# Antibody mutants against a red algal ADF-H domain

The target is an ADF-H domain-containing protein from Rhodophyta: MASGVQVDAKCVDAIQALVKGRKFRGAVFRISDDMSLVELEKTYDPSDASPKADWDSFTKDLPEKDCRYIVYDFSYVHQGATKQRVLFVLWSPEYSKVKSKMIYASSQEGVVNKFEGIQRQLQCTDAEDLEYDVIAKQLAAHTAGY

The starting antibody Fv, numbered sequentially along each chain: VH: QVQLVQSGAEVKKPGSSVKVSCKASGGSIISSAISWVRQAPGQGLEWMGWIIHVLGLTNYAQKFQGRVIITADESSNTAYMELNSLKSEDTAVYYCAKSRGLGNQYDGGFFPLAMDIWGQGTMVTVSS VL: DIVLTQTPLSLPVSLGDQASISCRSSQSSLLFFGEDYLHWYLQKPGQSPKLLIYKASRRASGVPDRFSGSGSGTDFTLKISRVEAEDLGVYFCSQLSGDVTITFGAGTKLELK

All structures and binding effects here are computed estimates, and none has been tested by experiment.

## Mutant 1

Does heavy Leu55Phe help or hurt?

Prediction: It helps. In CDR-H2, leucine rests against target Ala105, while phenylalanine also reaches Ser106. The broader ring probably covers this small-residue stretch of helix more fully. This mutant becomes the running best.

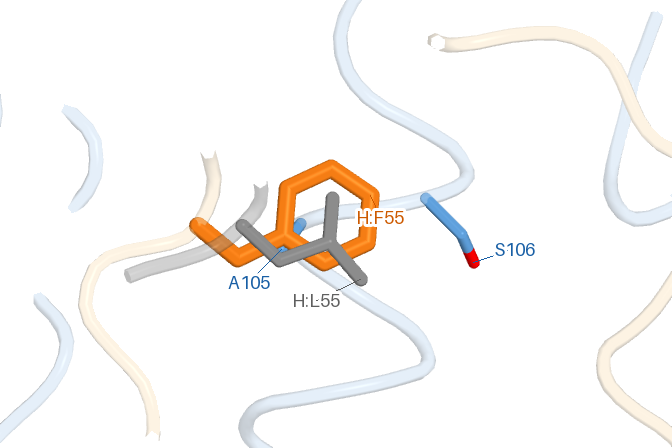
Heavy Leu55Phe beside target Ala105 and Ser106, with the old side chain gray, the new one orange and target residues blue. Here and below, any dashes link polar atoms that lie close in one sampled model; the text follows the consensus of the predictions, so the two can differ.

## Mutant 2

Does heavy Tyr106Gly/light Gly98Asp make the binder–target association less stable?

Prediction: No, stability is about the same. Heavy position 106 makes no steady contact either way. Light Asp98 gains a salt bridge to target Lys99, which light Leu31 now also lies against, but light Asp99 loses its hold on target Lys97 and Val98. Gains and losses may cancel, and neither change is kept.

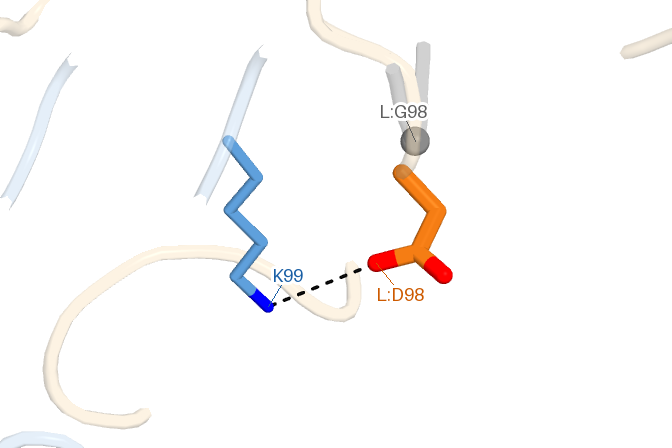
Light Gly98Asp with target Lys99.

## Mutant 3

True or false: the light Leu30Tyr variant binds the target less tightly than the running best does.

Prediction: True, it binds less tightly. This CDR-L1 leucine only grazes target Lys99, and tyrosine finds no steady contact. So small a difference does not readily explain the loss.

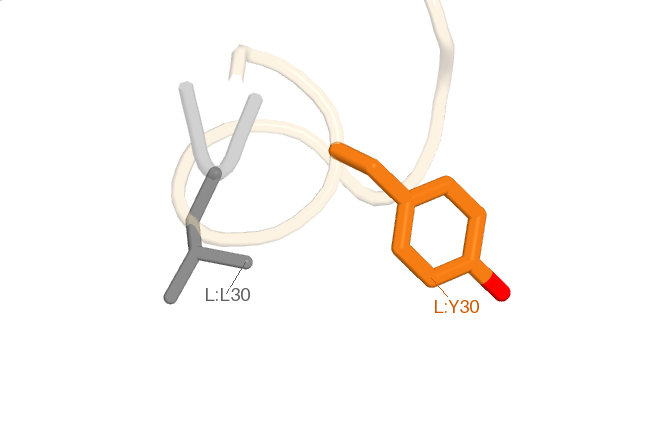
Light Leu30Tyr, with the old binder laid onto the new pose and no target residue close enough to draw.

## Mutant 4

Would heavy Phe55Gly tighten or loosen the grip on the target?

Prediction: Loosen it greatly. Glycine makes a backbone hydrogen bond to target Gln123 but gives up the ring's packing against Ala105 and Ser106. That bond apparently cannot replace the buried surface.

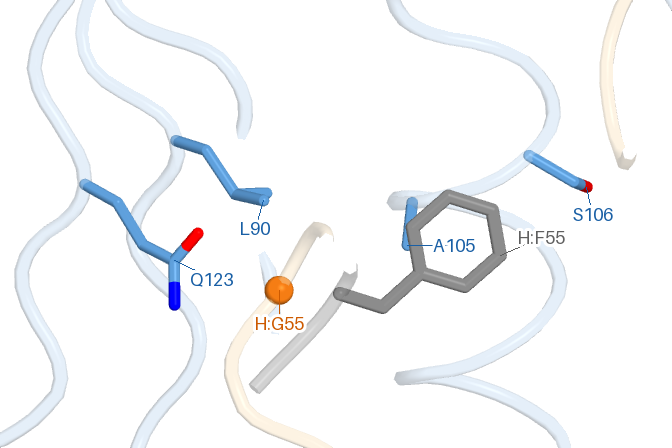
Heavy Phe55Gly with target Leu90, Ala105, Ser106 and Gln123.

## Mutant 5

How does heavy Leu57Trp affect complex formation with the target?

Prediction: Complex formation is strongly disfavored. The CDR-H2 leucine fits against target Lys101 and Met102, whereas the mutant cannot be placed reliably. Tryptophan may be too bulky for this spot.

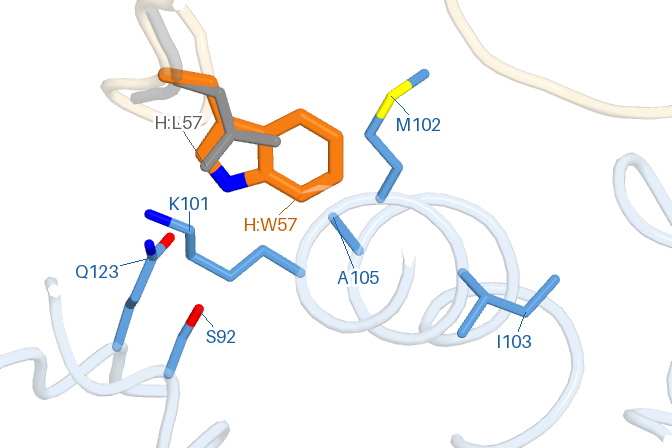
Heavy Leu57Trp laid onto the earlier pose, near target Lys101, Met102 and Ala105.

## Mutant 6

Is heavy Trp50Leu beneficial, detrimental or neutral?

Prediction: Highly detrimental. The CDR-H2 tryptophan covers target Val98 and Met102, and with leucine the binding arrangement becomes uncertain. Leucine is hydrophobic too, but probably too small to span both residues.

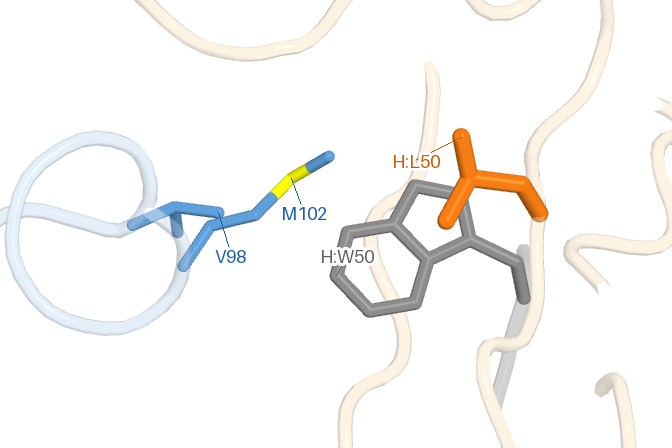
Heavy Trp50Leu with target Val98 and Met102.

## Mutant 7

Does heavy Asn104Asp help or hurt?

Prediction: Neither. This CDR-H3 asparagine brushes target Ala2 and Ser106, while the similarly sized aspartate has no steady contact. Those light touches seem to contribute little, and the running best stands.

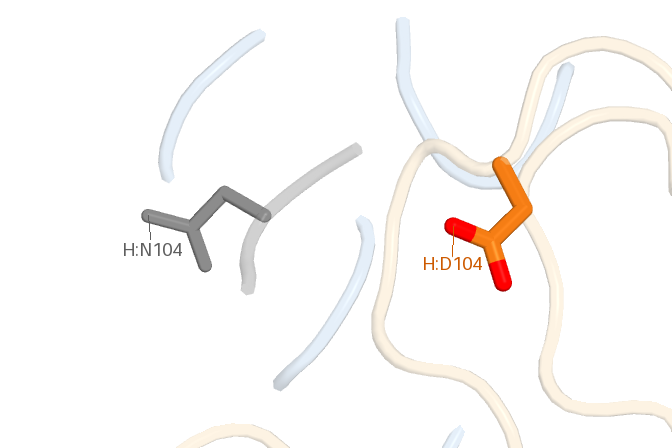
Heavy Asn104Asp, with the old binder laid onto the new pose and no target residue within drawing range.

## Mutant 8

Does heavy Gly108Ala/Pro112Phe make the association less stable?

Prediction: Yes, it becomes less stable. Neither original CDR-H3 residue holds the target, and the mutant adds only a faint touch between heavy Ala108 and target Ala2. Contacts do not explain the decline, though replacing glycine and proline could alter the loop's shape.

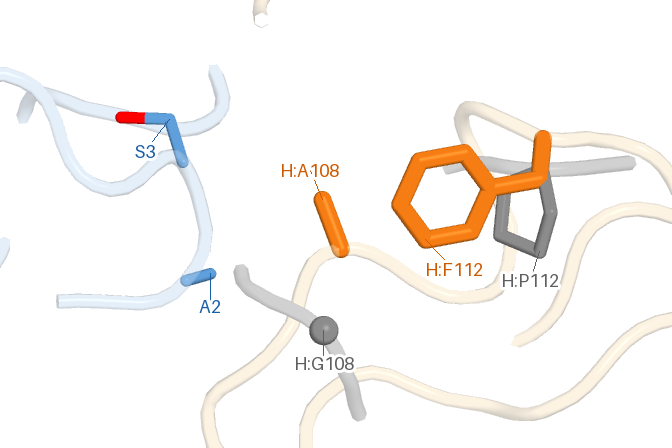
Heavy Gly108Ala/Pro112Phe near target Ala2 and Ser3, with the old binder laid onto the new pose.

## Mutant 9

True or false: the light Asp99Thr variant binds less tightly than the running best.

Prediction: True, and by a wide margin. The CDR-L3 aspartate nestles against target Lys97 and Val98 and hydrogen-bonds to the backbone of Val98 and Lys99. The threonine mutant has no dependable placement. A carboxylate suits the exposed amides at the start of a helix, and neutral threonine probably cannot cap them as well.

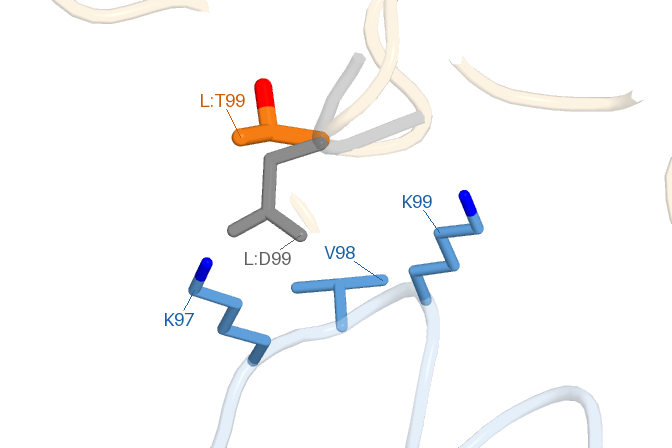
Light Asp99Thr laid onto the earlier pose, beside target Lys97, Val98 and Lys99.

## Mutant 10

Would heavy Asn104Arg/light Leu30Trp tighten or loosen the grip?

Prediction: Loosen it sharply. Heavy Asn104 only skims target Ala2 and Ser106, as light Leu30 does target Lys99. With both enlarged, no convincing complex emerges. Crowding is plausible, but either change could be responsible.

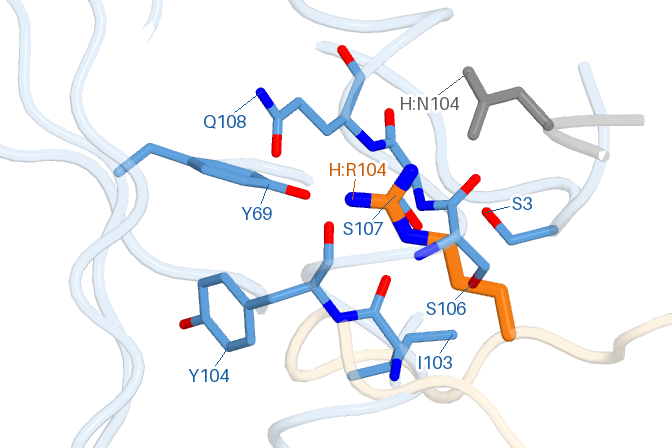
Heavy Asn104Arg laid onto the earlier pose, near target Ser3, Ile103, Ser106 and Ser107.

## Mutant 11

What does heavy Asn104Arg/Gly109Asp do to complex formation?

Prediction: It strongly disfavors it. Heavy Gly109 has no steady contact and Asn104 only marginal ones, yet putting charged side chains at both leaves the pose unresolved. Arginine's appearance in two such mutants casts suspicion on it, though it is never tried alone.

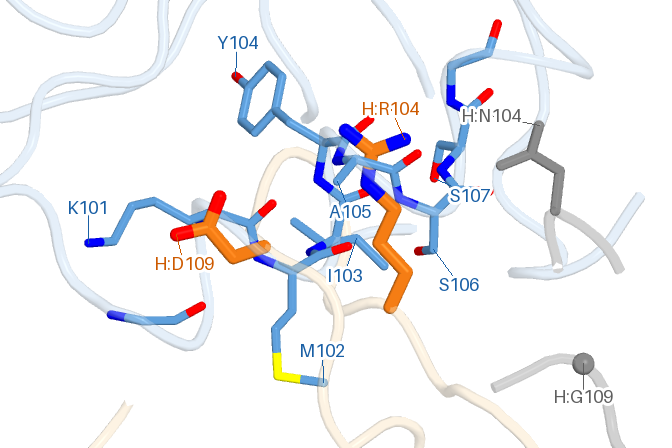
Heavy Asn104Arg/Gly109Asp laid onto the earlier pose, near target Met102, Ile103, Ser106 and Ser107.

## Mutant 12

Which label fits heavy Gln105Trp/light Val100Asp: beneficial, detrimental or neutral?

Prediction: Severely detrimental. Heavy Gln105 scarcely reaches target Ala2, while light Val100 in CDR-L3 sits against target Val98, Lys99 and Met102. The mutant's position on the target is uncertain. Burying a charge in valine's largely nonpolar site is a likely cost, but the tryptophan may contribute.

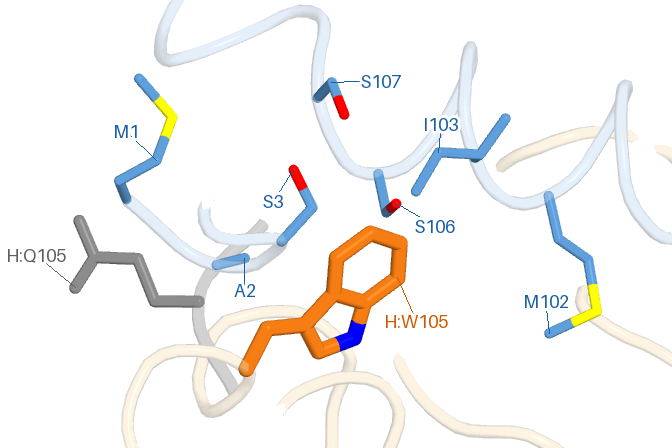
Heavy Gln105Trp laid onto the earlier pose, near target Met1, Ala2, Ser3 and Ser106.

## Mutant 13

Does light Leu31Glu help or hurt?

Prediction: It hurts. Leucine lightly touches target Lys99, and glutamate makes no steady contact despite its complementary charge. Light Phe32 trades its packing on target Met35 and Lys99 for a backbone hydrogen bond to Lys99, while light Phe33 moves from target Ile103 to Lys99. CDR-L1 seems to settle into a poorer fit.

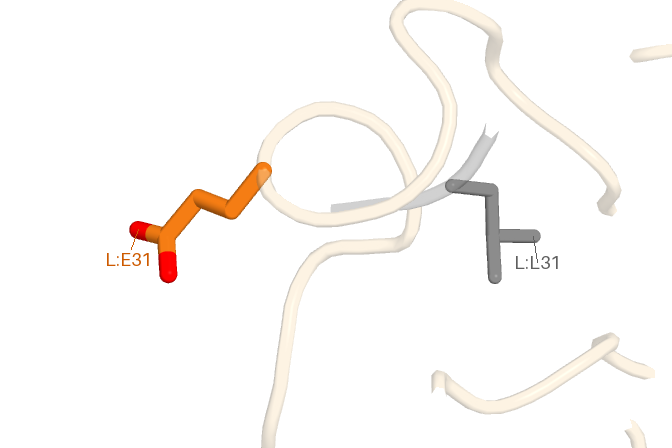
Light Leu31Glu, with the old binder laid onto the new pose and no target residue near enough to show.

## Mutant 14

Does heavy Val54Lys/Tyr106Gly make the association less stable?

Prediction: No, it becomes more stable. Neither position contacts the target steadily, before or after, so contacts offer no explanation. The CDR-H2 lysine might be attracted to nearby target Glu109, or glycine might relax CDR-H3, but neither change is tried alone. Both are carried into the new running best.

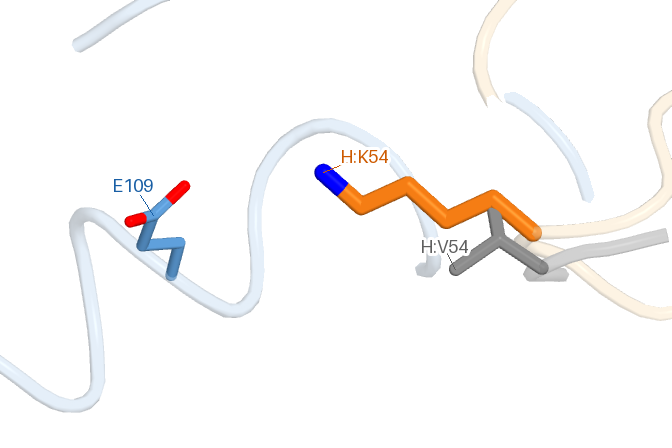
Heavy Val54Lys with target Glu109.

## Mutant 15

True or false: the light Phe33Thr variant binds less tightly than the running best.

Prediction: True, binding weakens. The CDR-L1 ring lies across target Met35 and Ile103, and threonine keeps neither contact. It is probably too short and polar for this hydrophobic patch.

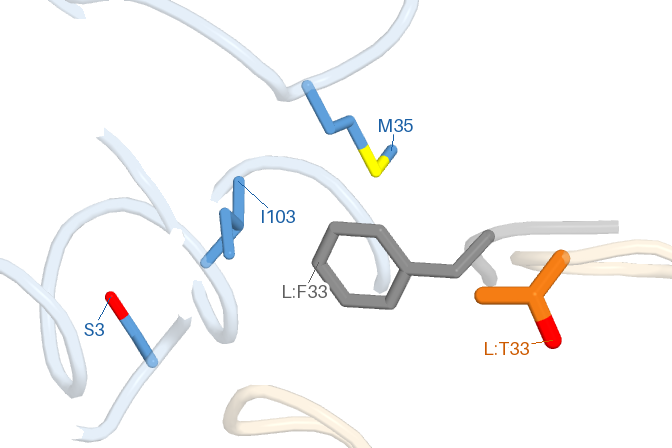
Light Phe33Thr with target Ser3, Met35 and Ile103.

## Mutant 16

Would heavy Phe55Leu/light Leu31Phe tighten or loosen the grip?

Prediction: Loosen it considerably. Heavy Leu55 still meets target Ala105 and Ser106, but light position 31 loses the backbone hydrogen bond it makes to target Lys99 in the running best, retaining only a glancing touch. Heavy Phe110 also leaves target Ile103. Mutant 1 suggests that giving up the ring at heavy 55 accounts for part of the loss.

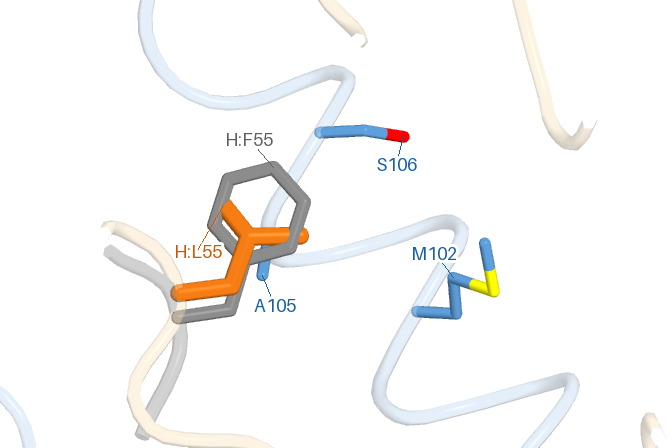
Heavy Phe55Leu with target Met102, Ala105 and Ser106.

## Mutant 17

What effect does light Phe32Pro have on complex formation?

Prediction: Complex formation is heavily disfavored. Phenylalanine contacts target Met35 and Lys99, whereas proline meets Met35 and Ile103, and the antibody shifts. Heavy Ile52 gains target Met102, and heavy Phe55 exchanges target Ser106 for Leu90 and Gln123. Heavy Trp50 loses target Val98, and light Leu31 loses its hydrogen bond to target Lys99. Proline's rigid backbone may distort CDR-L1.

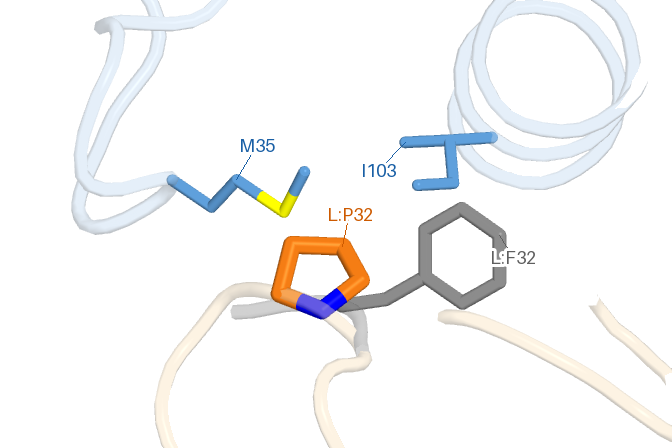
Light Phe32Pro near target Met35 and Ile103, with the old binder laid onto the new pose.

## The final design

The best design overall is mutant 14, which carries heavy Val54Lys/Leu55Phe/Tyr106Gly and is predicted to bind far better than the start.

Its sequence: VH: QVQLVQSGAEVKKPGSSVKVSCKASGGSIISSAISWVRQAPGQGLEWMGWIIHKFGLTNYAQKFQGRVIITADESSNTAYMELNSLKSEDTAVYYCAKSRGLGNQGDGGFFPLAMDIWGQGTMVTVSS VL: DIVLTQTPLSLPVSLGDQASISCRSSQSSLLFFGEDYLHWYLQKPGQSPKLLIYKASRRASGVPDRFSGSGSGTDFTLKISRVEAEDLGVYFCSQLSGDVTITFGAGTKLELK

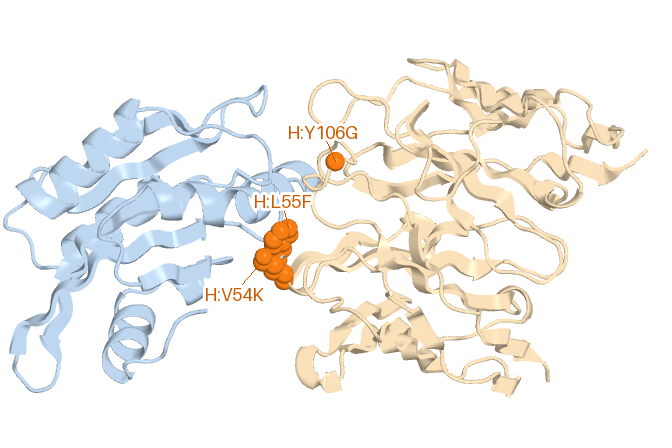
The final complex, with the target pale blue, the binder pale orange and side chains that differ from the start as orange spheres.

## What this target wants

The predictions favor hydrophobic coverage of the target helix from Val98 to Ser106. On the heavy chain, that means tryptophan at 50 over target Val98 and Met102, phenylalanine at 55 over Ala105 and Ser106, and a moderately sized leucine at 57 against Lys101 and Met102. Heavy Phe110, never varied, covers target Ile103 and Ser106. Heavy Lys54 and Gly106 are favored as a pair, for reasons that remain unclear.

On the light chain, the models favor aspartate at 99 to cap the target helix, with nonpolar Val100 beside it. They also favor leucines at 30 and 31, and phenylalanines at 32 and 33 against the patch formed by target Met35, Lys99 and Ile103.

The predictions argue against shrinking the contacting aromatics, enlarging heavy Leu57 or putting proline at light 32. They give no support to adding bulk in CDR-H3, or to gaining a salt bridge or hydrogen bond at the expense of existing packing.